Mutations in a nanobody against a clostridial DUF3846 domain-containing protein

The starting design was a nanobody (VHH) modelled with all three CDR loops against a DUF3846 domain-containing protein from Clostridia. The structures and binding effects described here are computed estimates and would have to be checked by experiment. Numbering is sequential along each chain.

Target: MNTYEVTITETLERKIEVEAESVEEAQRRVKEGWENSDYILLPDDFSDVNFSTKEIGNQKIKVVLLEPGKIARTAEIGTSLKDLQEIVDGYIETAHFFDEPVCLVCNEEGKVRELPINRGIYDKNKKLIDVIVGTAFICDCSGEEFGSLSDEQIKKYTKELMYPEKFYFNGNEIVGKKFNPNNREHER

Starting nanobody: QVQLVESGGGLVQAGGSLRLSCAASGNISSLNATGWYRQTPGSQRELVATILRIGGRTAGNTNYVDSVKGRFTISGDNAKNTVYLQMSSLKPEDTAVYYCNLNSIDTRSGEIYEYWGQGTQVTVSS

Modelled complex:
Amino acid sequence: MNTYEVTITETLERKIEVEAESVEEAQRRVKEGWENSDYILLPDDFSDVNFSTKEIGNQKIKVVLLEPGKIARTAEIGTSLKDLQEIVDGYIETAHFFDEPVCLVCNEEGKVRELPINRGIYDKNKKLIDVIVGTAFICDCSGEEFGSLSDEQIKKYTKELMYPEKFYFNGNEIVGKKFNPNNREHER
Amino acid sequence: QVQLVESGGGLVQAGGSLRLSCAASGNISSLNATGWYRQTPGSQRELVATILRIGGRTAGNTNYVDSVKGRFTISGDNAKNTVYLQMSSLKPEDTAVYYCNLNSIDTRSGEIYEYWGQGTQVTVSS
Repeated sequence: MNTYEVTITETLERKIEVEAESVEEAQRRVKEGWENSDYILLPDDFSDVNFSTKEIGNQKIKVVLLEPGKIARTAEIGTSLKDLQEIVDGYIETAHFFDEPVCLVCNEEGKVRELPINRGIYDKNKKLIDVIVGTAFICDCSGEEFGSLSDEQIKKYTKELMYPEKFYFNGNEIVGKKFNPNNREHER
Repeated sequence: QVQLVESGGGLVQAGGSLRLSCAASGNISSLNATGWYRQTPGSQRELVATILRIGGRTAGNTNYVDSVKGRFTISGDNAKNTVYLQMSSLKPEDTAVYYCNLNSIDTRSGEIYEYWGQGTQVTVSS
């Protein structure tokens, strides 16, 4: 099942006879009359109807995709609920970790399902405030629906979240250590 | 509010073994670390071992103070909200009160909440 927006356009026409010195003056006089509500078109003035249709909810958006154990990458994803749920492998959860209207979207049950550790989320003081598990993505959430990131935002968040992380407790705090998955043989 | 209850302490001869348990109750954050500390009278608490858990998953990284490496093993049972310290090849210098410690990160604020148990005595006779 797909969702469509259908626009119905009805045309009402009425012919008005006026006396004037020129074509331009005639039109001006009728226009002024219409603006002053001297002419109100009615159902009997119907002349034509047109229908235009567009599919909605089938657009792709540009995001930063974060996969456990992989470097961040740009991706274009569909925006239907089914598309989003397939990416995170379940029901989606939206989190607002950023200073602008940009959202992180991940699996709502990821921690209960013990999905693989992805990355840490840090505040401006580099304090760890959460750990993301399972596949997630970063998108625009300034409107009522998820949207594409700008090119500047793509560069920003790809750089900030480029590397996956492993986590440790050092006796005082939980610490994330970024790793480059292309160097896995050196992380024994 | 989280409460920690240690058990499994007692008197044991040198070379023997004990298993300590730390059972946690209450609402524990999905980002937490559990550790064992020990203390003798007149001394500061010493970190013995730690284990990190994220979303019910053990992160796999455990830390031990050098004096217990190879003799002590820390492990978790996520279903029971319990962390264990298996102590083997015990020595008289392991005699101490052992405390369970939990550090929990509130995922909404990033604040760390620290909880301590009441302690369990371990005495190793020569």

In CDR1, S30 hydrogen-bonded to target K111, L31 lay against target D130 and V131, and A33 met target F169. In CDR2, T50, L52 and I54 covered a largely hydrophobic target surface comprising I117, V131, F167, Y168, F169 and I174, while R57 bonded to the backbone of target E114. In CDR3, N103, I105 and T107 rested on target F169, I174 and D130, respectively. Each round mutated the baseline, meaning the best design so far, initially this one.

Round 1 evaluated A33K and R57Q, and the result was predicted to be a much looser binder than the baseline. No reliable pose emerged. A33K put a long, charged side chain beside target F169, and R57Q shortened a residue that had reached target I117 and the E114 backbone. Either could have been responsible.

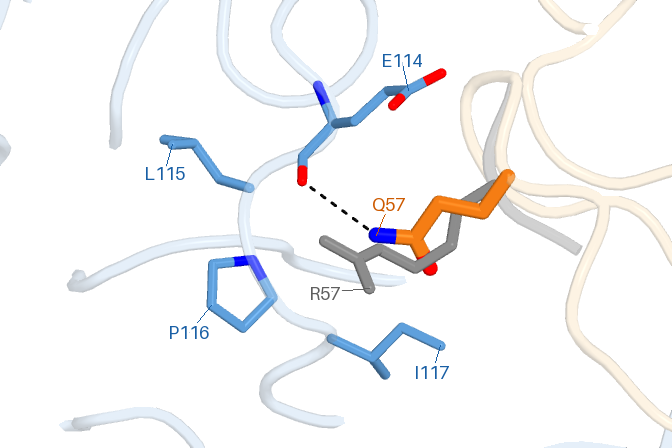
R57Q near target E114, L115, P116 and I117, with the old side chain in gray, the new one in orange and target residues in blue. Here and below, any dashes link polar atoms that lie close in one sampled model; the text goes by what most predictions agree on, which may be fewer bonds.

For N32W and A33I in round 2, the predicted binding verdict was strongly unfavorable. Binder N32 had only grazed target I174, and A33 had sat against target F169. Enlarging both neighbors may have crowded this surface, although the complex was too uncertain to show it.

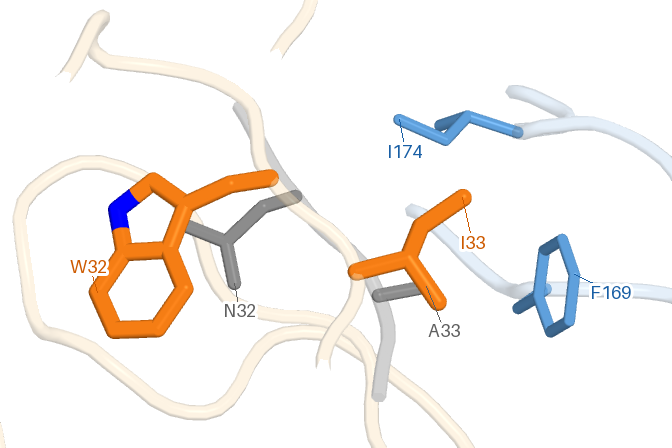
A33I and N32W near target F169 and I174.

In round 3, the L31I and G56S form was predicted to grip the target much more tightly. Binder I31 kept the leucine's contacts with target D130 and V131 and also reached I174. In CDR2, G56 had scarcely met target E114, whereas S56 packed against it and formed a main-chain hydrogen bond with target K111. Elsewhere, binder A33 gained target I174, and binder I105 gained target L128 and I129. Closer packing and a better-anchored loop plausibly both contributed. This design became the baseline.

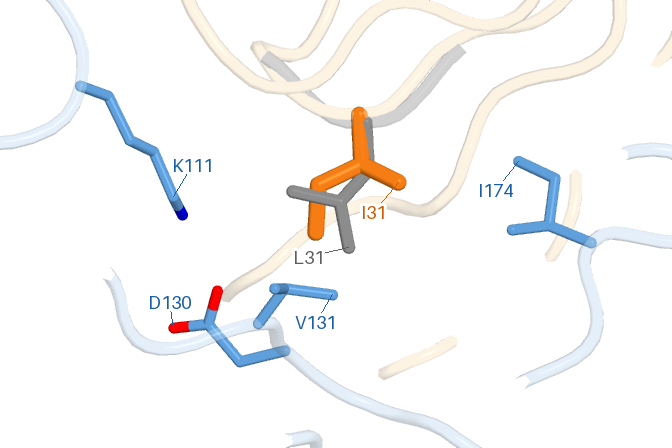
L31I among target K111, D130, V131 and I174.

In round 4, I31F and I54V appeared to leave predicted affinity far lower. Binder I31 and I54 had both touched target V131, with I54 also meeting target I117 and F167. The phenyl ring may have been too bulky or the valine too short, but the new complex could not be modelled with confidence.

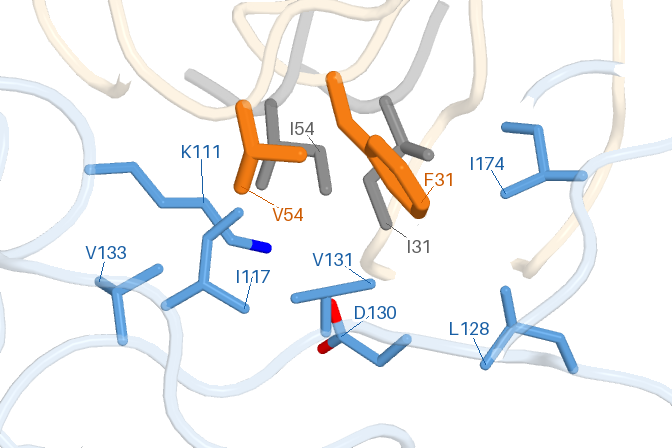
I31F and I54V near target I117, D130, V131 and I174.

Round 5 tested L52G and G55S, giving a far looser predicted binder with no dependable pose. L52G removed the side chain spanning target F167, Y168 and I174, probably a substantial loss of hydrophobic packing. G55 had only brushed target K111, but serine there could also have restricted the CDR2 backbone.

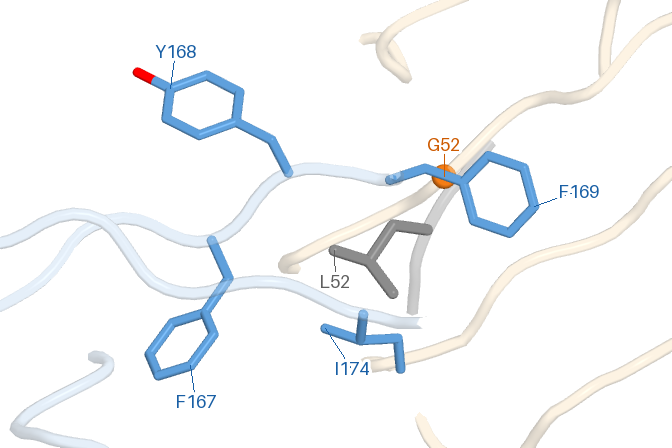
L52G beside target F167, Y168, F169 and I174.

For I31M and S56L in round 6, the computed verdict was unfavorable. Binder M31 still met target D130 and V131 but lost I174. Binder L56 retained the main-chain bond to target K111 and the contact with E114, and added V112. However, binder S30 lost its bond to target K111, A33 lost target I174, and I54 lost target I117. The added contact apparently did not offset this wider loosening.

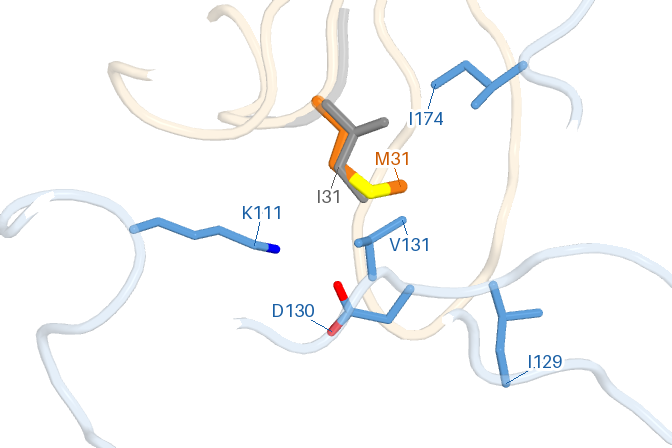
I31M near target K111, D130, V131 and I174.

The N32Y and G110M form in round 7 was predicted to grip far less tightly. Binder Y32 made no lasting target contact. In CDR3, M110 packed against target L128 and I129, but the glycine's backbone bond to target K127 was gone. The nanobody shifted, gaining bonds to target F169 and E114 while binder S30 lost target K111 and I31 lost target D130 and V131. The new contacts seemed a poor exchange for those of CDR1.

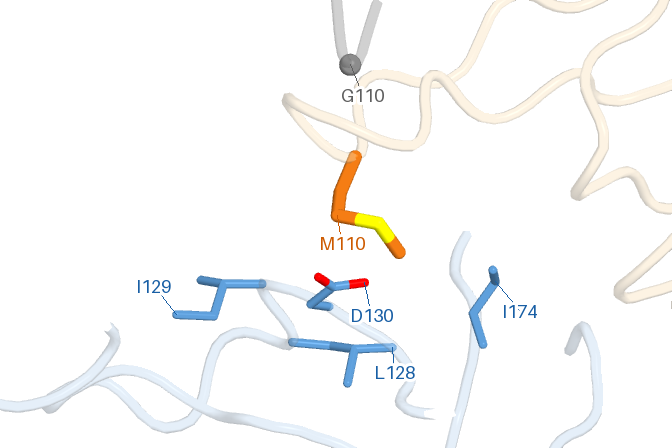
G110M near target L128, I129 and D130, with the old binder superimposed on the new pose.

In round 8, I54L and I105Y left expected affinity much lower. Binder L54 touched the same target residues as the isoleucine had. Binder Y105 kept target L128 and I174 and bonded to the L128 backbone, but lost I129. The pose moved, and binder S30 and I31 lost the same contacts as in round 7, suggesting that the altered side-chain shapes fitted only at the expense of CDR1.

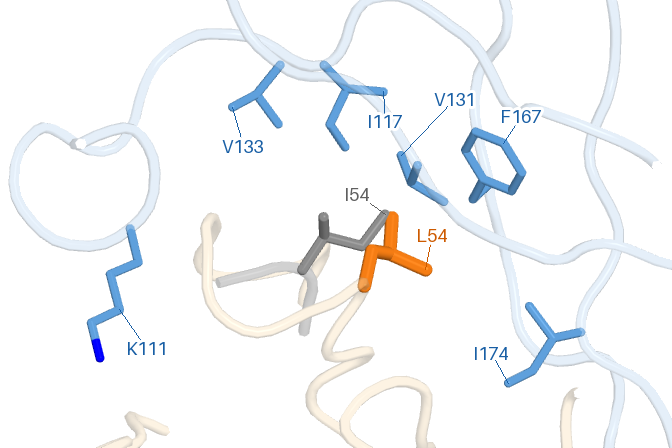
I54L among target I117, V131 and F167.

Round 9 examined R53V and G55S, and the product was computed to be a much looser binder. No credible pose was obtained. Binder R53 had made no persistent target contact and G55 very little, so direct contacts did not explain the result. G55S had also been present in round 5, making an effect on CDR2 shape possible but unproven.

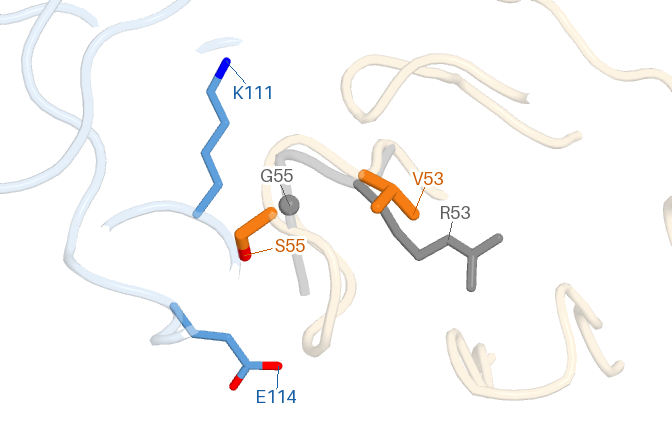
G55S and R53V near target K111 and E114.

For N32R and N103K in round 10, the predicted verdict was favorable. Binder R32, like the asparagine, only skimmed target I174. Binder K103 preserved the packing on target F169 and added hydrogen bonds to the side chain and backbone of target N172. Lysine suited this site in principle, with a hydrocarbon stem for the ring and an amino group for the polar loop beyond, although its effect was not isolated. Binder S30 and S56 engaged target K111 further, while binder Y37 lost a bond to the target G171 backbone and I105 lost target I129. This design became the baseline.

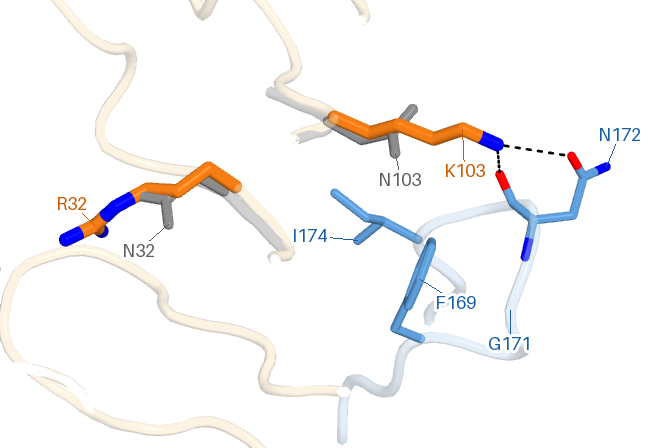
N103K and N32R near target F169, G171, N172 and I174.

In round 11, the L52I and I54A form had a much weaker predicted grip, and its placement was unresolved. Both residues had packed against target F167. Moving the branch point at binder position 52 and truncating position 54 kept the surface hydrophobic but probably spoiled its fit.

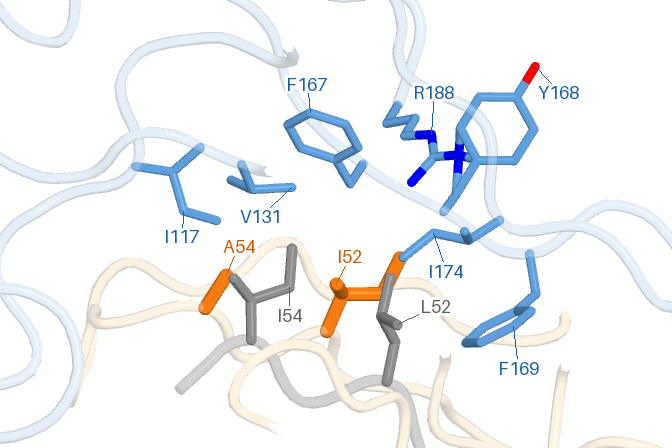
L52I and I54A near target I117, V131, F167, Y168 and I174.

A59F and T107R, in round 12, appeared to leave computed affinity far lower. Binder A59 had lightly touched target I117 and F167, and T107 had rested on target D130. Both replacements were much larger and may have obstructed the approach, but there was no trustworthy pose to inspect.

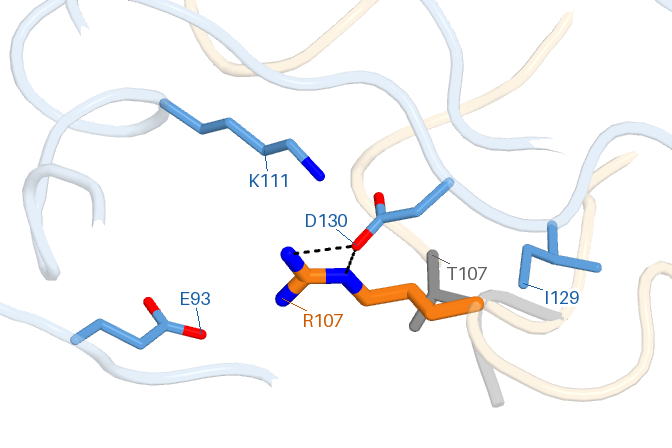
T107R near target E93, K111, I129 and D130.

Round 13 paired T107R with S109R, and the result was a looser predicted binder. Binder R107 formed a salt bridge with target D130 but also approached the positively charged target K111, which may have offset the attraction. Binder S109 had bonded through its backbone to target K127, whereas R109 made no stable contact. Binder I54 also lost target I117, and K103 lost its bond to the target N172 backbone. The survival of a pose here suggested that A59F had contributed to the larger loss in round 12.

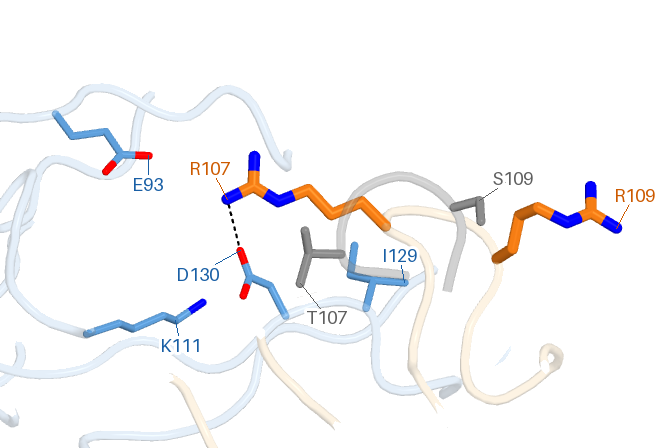
T107R and S109R near target E93, K111, I129 and D130.

For R32W and I105S in round 14, the modelled verdict was strongly unfavorable, and no convincing complex formed. I105S replaced the hydrophobic side chain against target L128 and I174 with a small polar one. R32W again put an aromatic ring at the margin of target I174. Either change could have disturbed that patch.

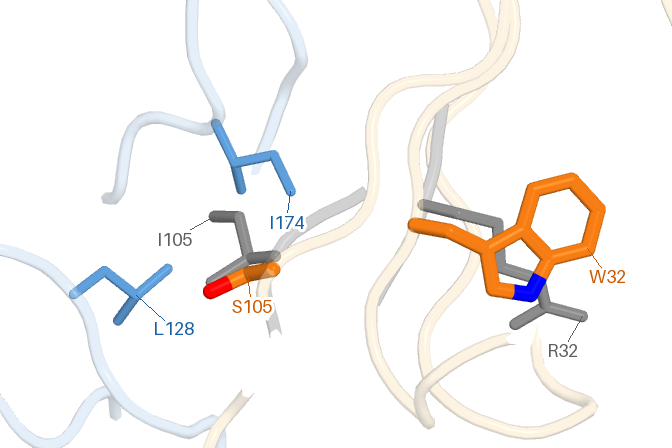
I105S and R32W near target L128 and I174.

In round 15, the T50V and S109W form was predicted to grip less tightly. Binder V50 still lay against target F169, but W109 only grazed target I129 and lacked the backbone bond to K127. Binder N63 gained a bond to the target F169 backbone, while S56 and K103 each lost one, to the backbones of target K111 and N172. Weakened polar anchoring was a plausible cause.

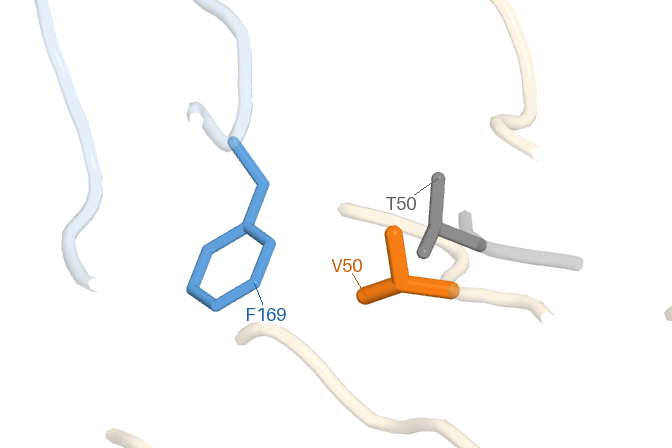
T50V beside target F169.

The best design overall came from round 10 and carried L31I, N32R, G56S and N103K. Its interface was modelled with confidence, and it was predicted to bind far better than the starting nanobody.

Final nanobody: QVQLVESGGGLVQAGGSLRLSCAASGNISSIRATGWYRQTPGSQRELVATILRIGSRTAGNTNYVDSVKGRFTISGDNAKNTVYLQMSSLKPEDTAVYYCNLKSIDTRSGEIYEYWGQGTQVTVSS

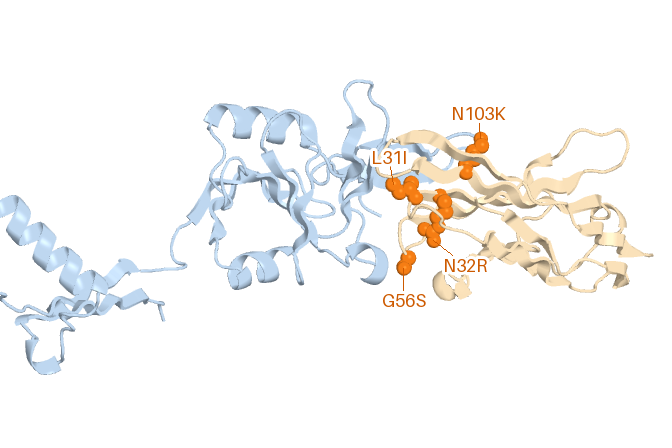
The whole final complex, with the target in pale blue, the binder in pale orange and side chains that differ from the start as orange spheres.

Because every round changed two residues, preferences at single positions remained inferences. The predictions favored closely fitted aliphatic side chains over the target's hydrophobic strands: binder I31 on V131 and I174, A33 on F169 and I174, L52 on F167, Y168 and I174, I54 on I117, V131 and F167, and I105 on L128 and I174. Around this core they favored hydrogen bonding, with binder S30 and S56 at target K111, R57 at the target E114 and L115 backbone, K103 reaching past target F169 to N172, and the S109 backbone at target K127.

The predictions disfavored designs that shrank or reshaped binder positions 52, 54 and 105, placed aromatic rings at 31, 32 or 59, enlarged 33, 109 or 110, or replaced G55. They also cautioned against reaching for target D130 with an arginine that lay near target K111. Overall, they favored added contacts that left CDR1 seated and the hydrophobic core intact.